# Side-chain replacements in a nanobody directed at a helix-turn-helix regulator

The site on this helix-turn-helix transcriptional regulator from Atopobiaceae posed a mixed chemical problem: exposed hydrophobic side chains lay among acidic and basic ones, across helices and loops. The binder was a nanobody, and both chains were numbered sequentially. All structures and binding changes were computed, not measured.

Target sequence: MLHAMQIIPDVARTHVCTQVEVDMRSMLKVRLFEADMSQKELAERVGVSKDTVWRWTTDEGVGSMTLRRAVEVSEVLGCDVDGQFGLFRR

Starting nanobody: QVQLQESGGGLVQAGSSLRLACAATGSSISDYTMGWYRQAPGKQRGMVAIITSNGDTLYADSVKGRFTISRDNAKNTVYLQMNSLKPEDTATYYCHAILSRRYRVRGRPYHYWGQGTQVTVSS

Modelled complex:
């Protein structure tokens, strides 16, 4: 995803940036509780650090999850990537 | 399959307390993660509180310190104690059940919902 999702514009082009800002609310902590799974266990099953999973539980960090990781996480948790029971809300 | 029925909603003044109850039938809630969600007109349904089969809890930031979820597996009932109610708490409150991961087969879990109970907080 971003590196490309970072919304800090290039210094040379900041005054002309037209990037759409998407407010996202992480739902990962909710999905973890529904699945009765710790952040540590999710990290182990997906193959990432606990810090990475923690970042995905924050509104600022959930957008850093690549599509591949979102699919993997949703399969581990038994939830959707998007929508009412997804990993994030707009 | 589990069936959920909420009760305890009503019209109250700000600062009041209410206790919602969710009675379950069809299955023991001891195998389920239970929760309360709410939806105000024009808004998305949002998590209020979750309690796992082990008794661990999660609360929305807007209700922490004011609301308490609890479960009584012997009565097959989940409660939401709501203190210091605010007009912003006005919503339909829904009970929710999802089978705990330790008891689930592969595939997506089914989400069970009650019919909802209205809570209206006047200023």

Initially, the binder's CDR2 rested against target K29, V30 and F33, while CDR3 reached E34, A35, M37 and E41 and the loop around G78. Framework residues also touched target V30, E34, F85 and R89. Each design was made from the running best and compared with it.

## R101W

With R101W in CDR3, predicted binding was improved. The arginine had formed a salt bridge with target E41 but sat near the like charge of target R45. Tryptophan kept the packing on target A35 and M37, added D36, and hydrogen-bonded to the A35 and D36 backbone. Binder T33 also engaged target E34. A broad, neutral ring probably suited this mixed-charge patch better. This design became the running best.

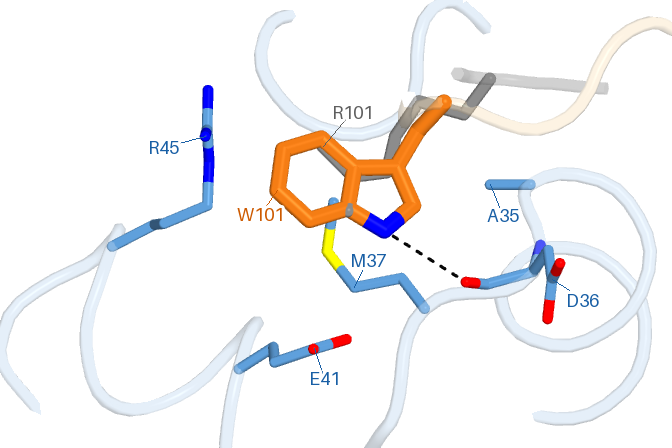
R101W beside target A35, D36, M37, E41 and R45, with the old side chain gray, the new one orange and target residues blue. In every panel, a dashed line is a polar contact in that particular model; only those that persist from model to model count as bonds in the text.

## R104Q, R108Y and P109Y

The CDR3 combination R104Q, R108Y and P109Y underperformed in silico. Binder R104 lost its hydrogen bond to the target L77 backbone and its packing on A35, and R108 lost its salt bridge with target D80. Y109 extended proline's contact with target G78 to V76 and L77, which apparently did not compensate. The set was dropped.

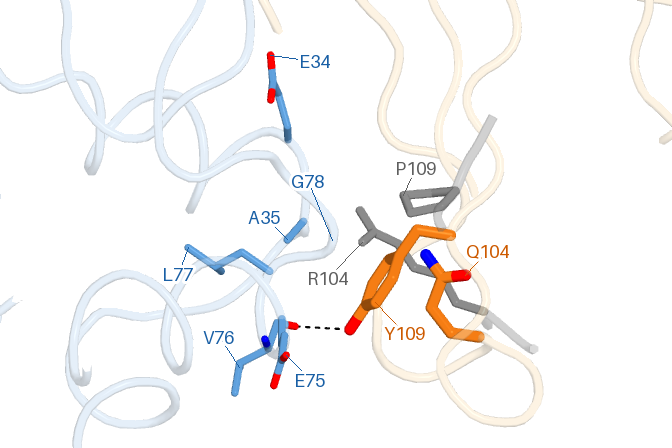
P109Y and R104Q near target A35, V76, L77 and G78.

## D56G, I98Q and S100A

D56G in CDR2, with I98Q and S100A in CDR3, was predicted to be beneficial. Binder position 56 still only grazed target F33, Q98 lay against E34 as isoleucine had, and A100 kept serine's packing on D36 without its hydrogen bond. Framework Q44 and R45 gained contacts with target Q84 and F85, while a few others lapsed. The contacts offered no clear explanation, and no single replacement could be credited. All three were carried forward.

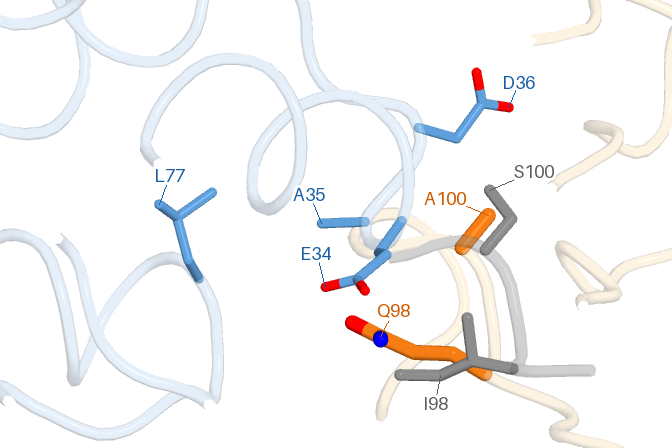
S100A and I98Q near target E34, A35 and D36.

## T33D, A100G and R104Y

Predicted binding was much weaker with T33D in CDR1 and A100G and R104Y in CDR3, and no reliable complex emerged. The original residues had touched target E34, D36 and the L77 backbone, respectively. An aspartate beside target E34 may have been repelled, although its effect was not isolated.

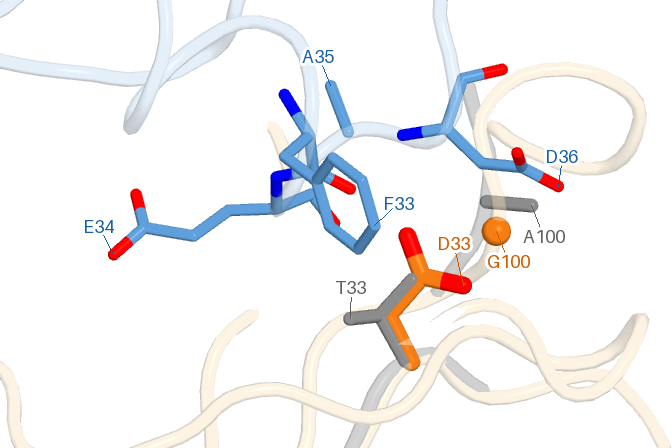
T33D and A100G laid onto the earlier design's pose, near target F33, E34 and D36.

## L58D, A100V and R102S

L58D in CDR2, with A100V and R102S in CDR3, was predicted to be strongly deleterious and left the binding mode uncertain. The set put a charge where leucine had covered target V30 and F33, enlarged the residue against target D36, and removed a salt bridge to D36. Any of these could have contributed.

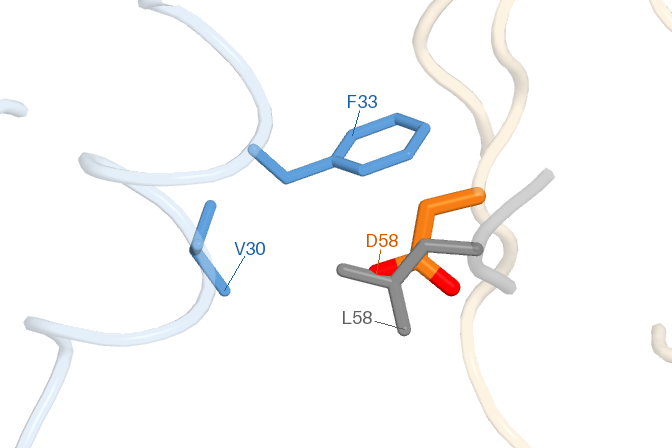
L58D beside target V30 and F33.

## G56S

G56S left predicted binding essentially unchanged. Serine, like glycine, only brushed target F33, suggesting that this CDR2 position lay at the margin of the interface. Glycine was retained.

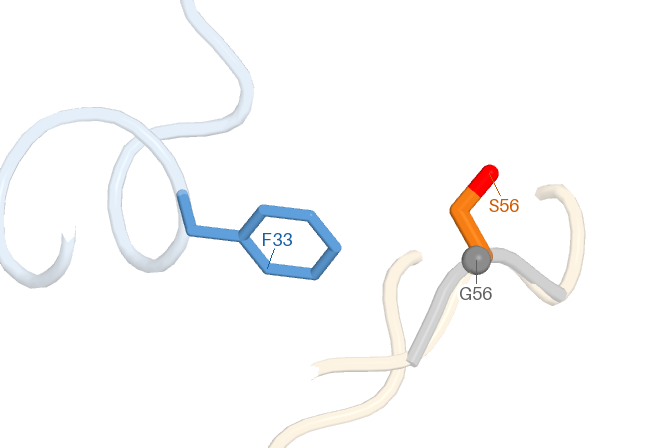
G56S near target F33.

## I50M, G56P and R102N

I50M and G56P in CDR2, with R102N in CDR3, reduced predicted binding. M50 spread from target F33 to V30 and E34, and P56 settled against F33. N102, however, lost arginine's salt bridge and backbone hydrogen bond with target D36. That loss plausibly outweighed the extra packing, though the replacements were not separated.

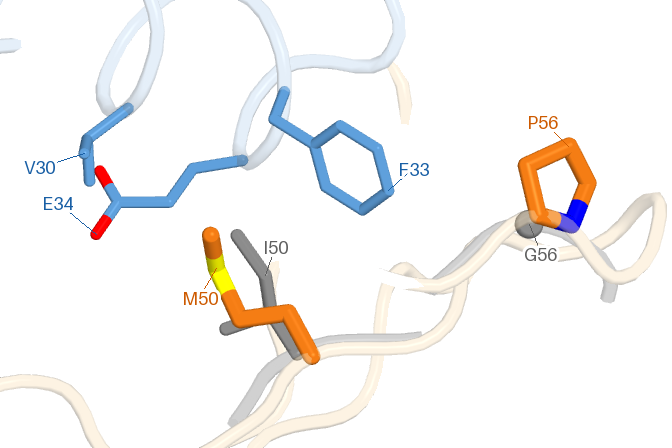
I50M and G56P beside target V30, F33 and E34.

## L58M

L58M was predicted to be neutral. Methionine preserved leucine's packing on target V30 and F33 and also reached K29. A similarly sized hydrophobic side chain appeared adequate in this background, but leucine stayed.

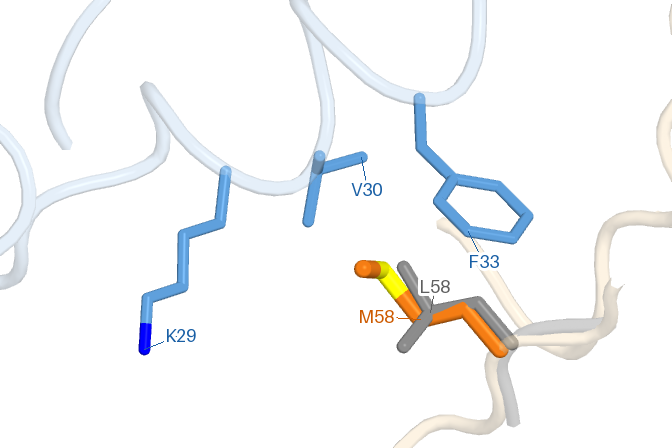
L58M beside target K29, V30 and F33.

## A100Y

With A100Y, predicted binding was weaker. Alanine had rested on target D36, whereas tyrosine lay against E34, A35 and L77 and hydrogen-bonded to the L77 backbone. The binder shifted, and its T33 and Y37 lost their hydrogen bonds to target E34. The large ring seemingly gained its own contacts at the expense of its neighbors.

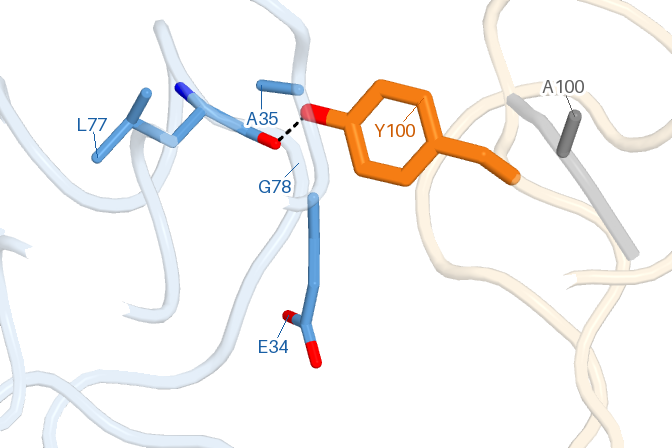
A100Y near target E34, A35 and L77, with the old binder laid onto the new pose.

## T33S

T33S outperformed the running best in silico. Serine kept threonine's packing and backbone hydrogen bond at target E34 and added a bond to the F33 backbone. Binder S53 regained a hydrogen bond to target D36, and L58 again reached target K29. Removing the methyl group may have let the hydroxyl approach the helix more favorably. This design became the running best.

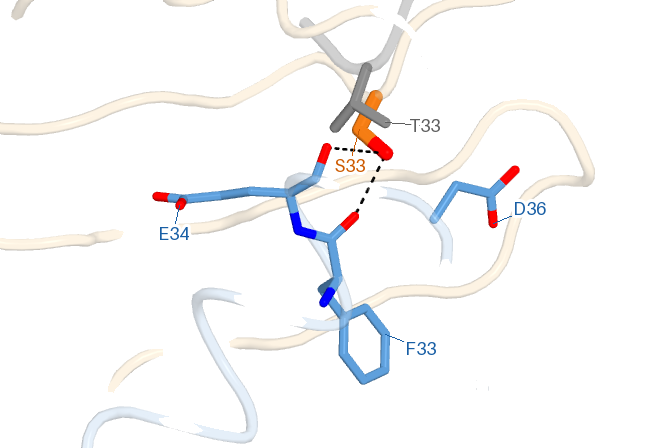
T33S beside target F33, E34 and D36.

## T57F, L58V and R102K

Predicted binding fell sharply with T57F, L58V and R102K. In CDR2, F57 remained as peripheral to target F33 as threonine had been, and the shorter V58 kept F33 but lost K29 and V30. K102 made no lasting contact with target D36, so positive charge alone did not reproduce arginine's interactions in this design. Either loss could have mattered.

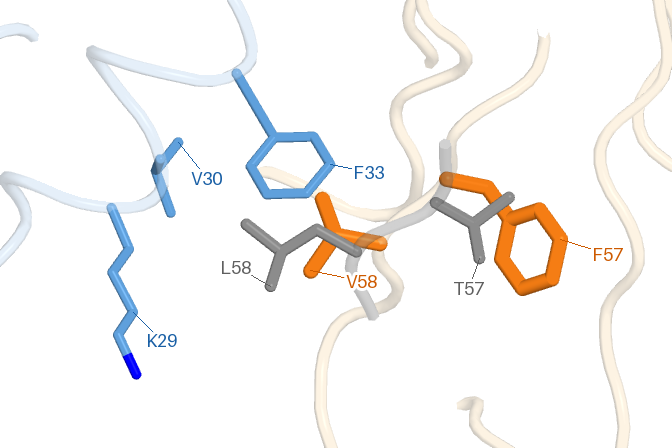
L58V and T57F near target K29, V30 and F33.

## L58W

L58W underperformed by a wide margin in silico. Tryptophan touched target K29 and F33 but lost leucine's contact with V30. The rigid ring probably fitted this helix face poorly, and new contacts from binder I50 and Q98 to target E34 and A35 did not make up for it.

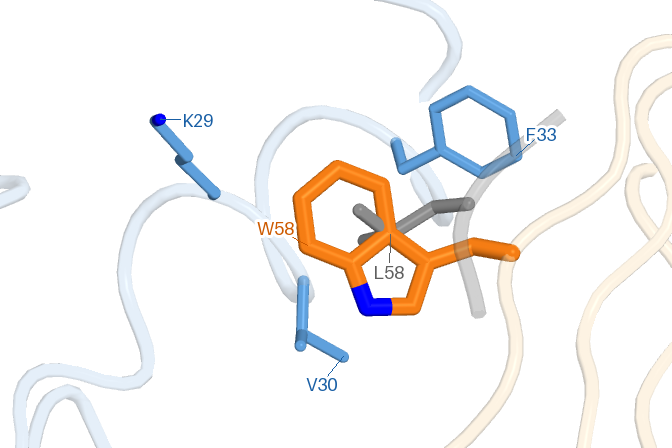
L58W beside target K29, V30 and F33.

## W101F

Predicted binding was reduced by W101F. Phenylalanine kept the backbone hydrogen bond with target A35 and the packing on target A35, M37 and R45. It lost both the packing and the hydrogen bond that tryptophan by then made with target E41. The smaller ring has no NH donor, suggesting that aromatic character was only part of tryptophan's advantage.

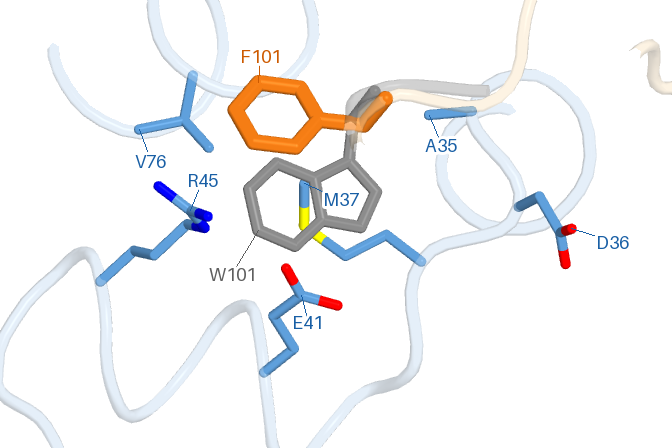
W101F beside target A35, M37, E41 and R45.

## I50R, T57G and L99E

I50R and T57G in CDR2, with L99E in CDR3, greatly weakened predicted binding and gave no dependable pose. T57 and L99 had scarcely touched target F33 and A35, whereas I50 had packed directly on F33. Placing a charge against that ring was a plausible but unisolated cause.

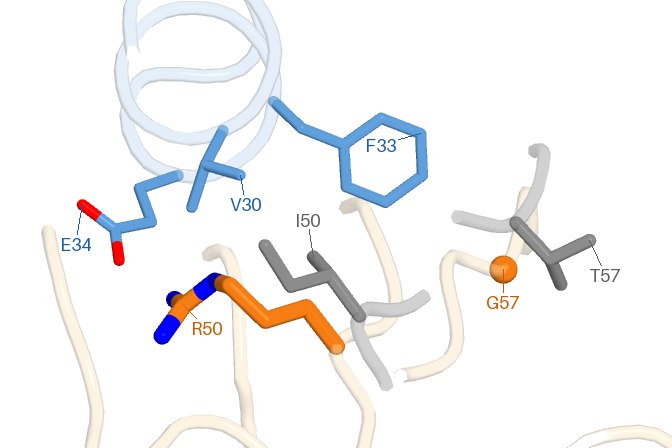
I50R and T57G near target V30, F33 and E34.

## S33V

S33V was predicted to be deleterious. Valine packed on target E34 and D36 but could not make serine's hydrogen bonds to the F33 and E34 backbone. The binder's S53 bond to target D36 and L58 contact with K29 also disappeared. Together with T33S, this suggested a preference for a small hydroxyl side chain.

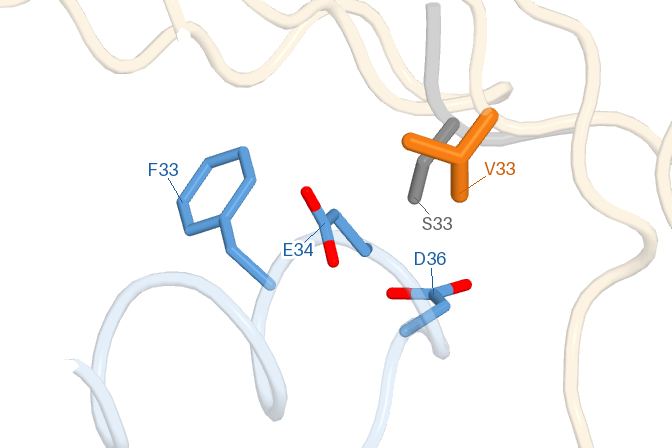
S33V beside target F33, E34 and D36.

## S53R

With S53R in CDR2, predicted binding was about the same. Arginine exchanged serine's hydrogen bond to target D36 for packing and a salt bridge. Because binder R102 already paired with that aspartate, a second positive charge may have added little. Serine was retained.

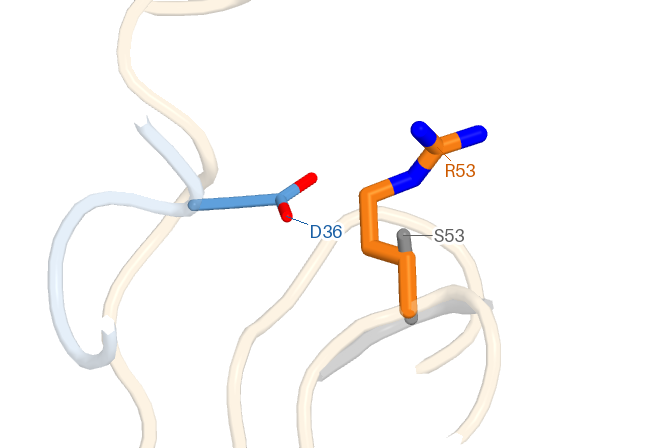
S53R beside target D36.

## S53D, L58D and Y110I

The combination S53D, L58D and Y110I was predicted to be strongly deleterious, and its placement on the target was unreliable. It put one carboxylate near target D36 and another at the hydrophobic V30 and F33 patch. It also removed a CDR3 tyrosine that had packed on target G78 and hydrogen-bonded to its backbone. The individual costs could not be distinguished.

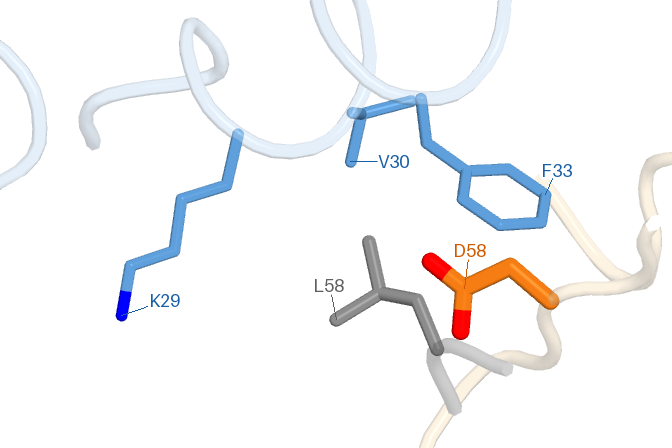
L58D beside target K29, V30 and F33.

## L58M with S33 present

L58M, now in the S33 background, gave weaker predicted binding. Both leucine and methionine touched target K29, V30 and F33, so the contacts did not explain the decline. The earlier tolerance for methionine did not carry over.

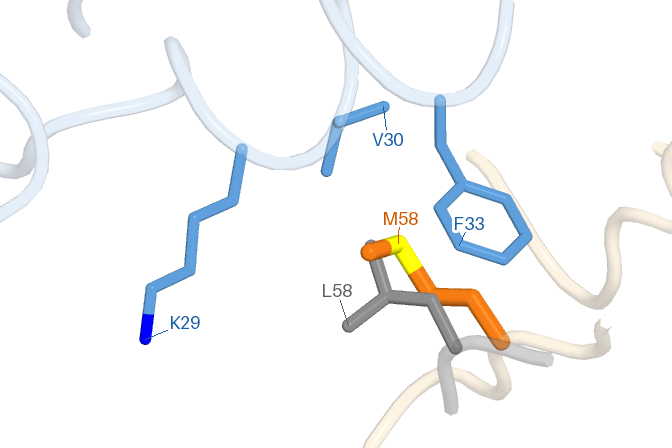
L58M against target K29, V30 and F33.

## S33G, L58D and W101P

With S33G, L58D and W101P, predicted binding was greatly reduced and no credible complex was obtained. The set removed the hydroxyl that bonded to the target F33 and E34 backbone, the leucine covering V30 and F33, and the ring spanning A35 to R45. Proline also lacks a backbone NH to donate. None could be singled out.

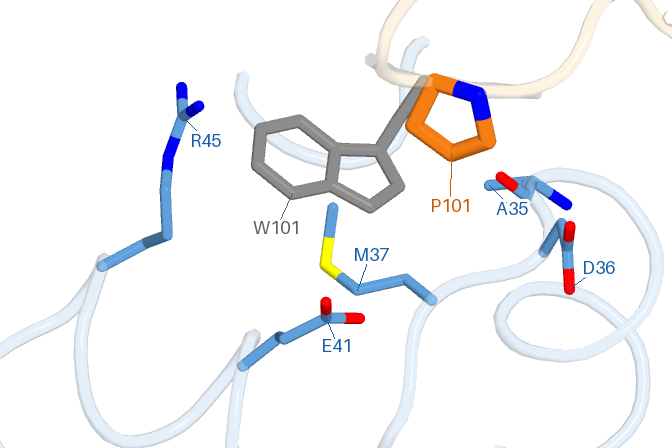
W101P laid onto the earlier design's pose, near target A35, M37, E41 and R45.

## The final design and the preferences of the target

The best design overall carried T33S, D56G, I98Q, S100A and R101W. Its predicted binding was much stronger than that of the starting nanobody, and its interface was modelled with confidence.

Final nanobody: QVQLQESGGGLVQAGSSLRLACAATGSSISDYSMGWYRQAPGKQRGMVAIITSNGGTLYADSVKGRFTISRDNAKNTVYLQMNSLKPEDTATYYCHAQLAWRYRVRGRPYHYWGQGTQVTVSS

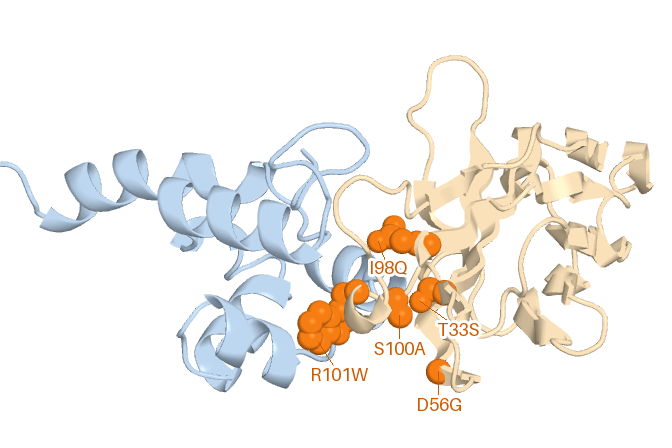
The whole final complex, with the target pale blue, the binder pale orange and side chains that differ from the start shown as orange spheres.

Single replacements gave the clearest guidance. The predictions favored tryptophan at binder position 101, packing across target A35, M37, E41 and R45 while donating a hydrogen bond to E41. They favored serine at 33, bonding to the target F33 and E34 backbone, and leucine at 58, covering target K29, V30 and F33. At 100, a small alanine was preferred to tyrosine. Positions 53 and 56 tolerated the single replacements tried.

Evidence from combined replacements was less direct. It supported keeping hydrophobic I50 on target F33, R102 paired with target D36, and R104 and Y110 bonded to the target L77 and G78 backbone. Framework Y37, M47 and W113 completed the interface at target E34, V30 and F85, but were never varied.

The predictions disfavored bulky rings at 58 and 100 and the loss of side-chain hydrogen-bond donors at 33 and 101. More tentatively, they argued against charges on the target V30 and F33 patch and acidic residues near target E34 or D36.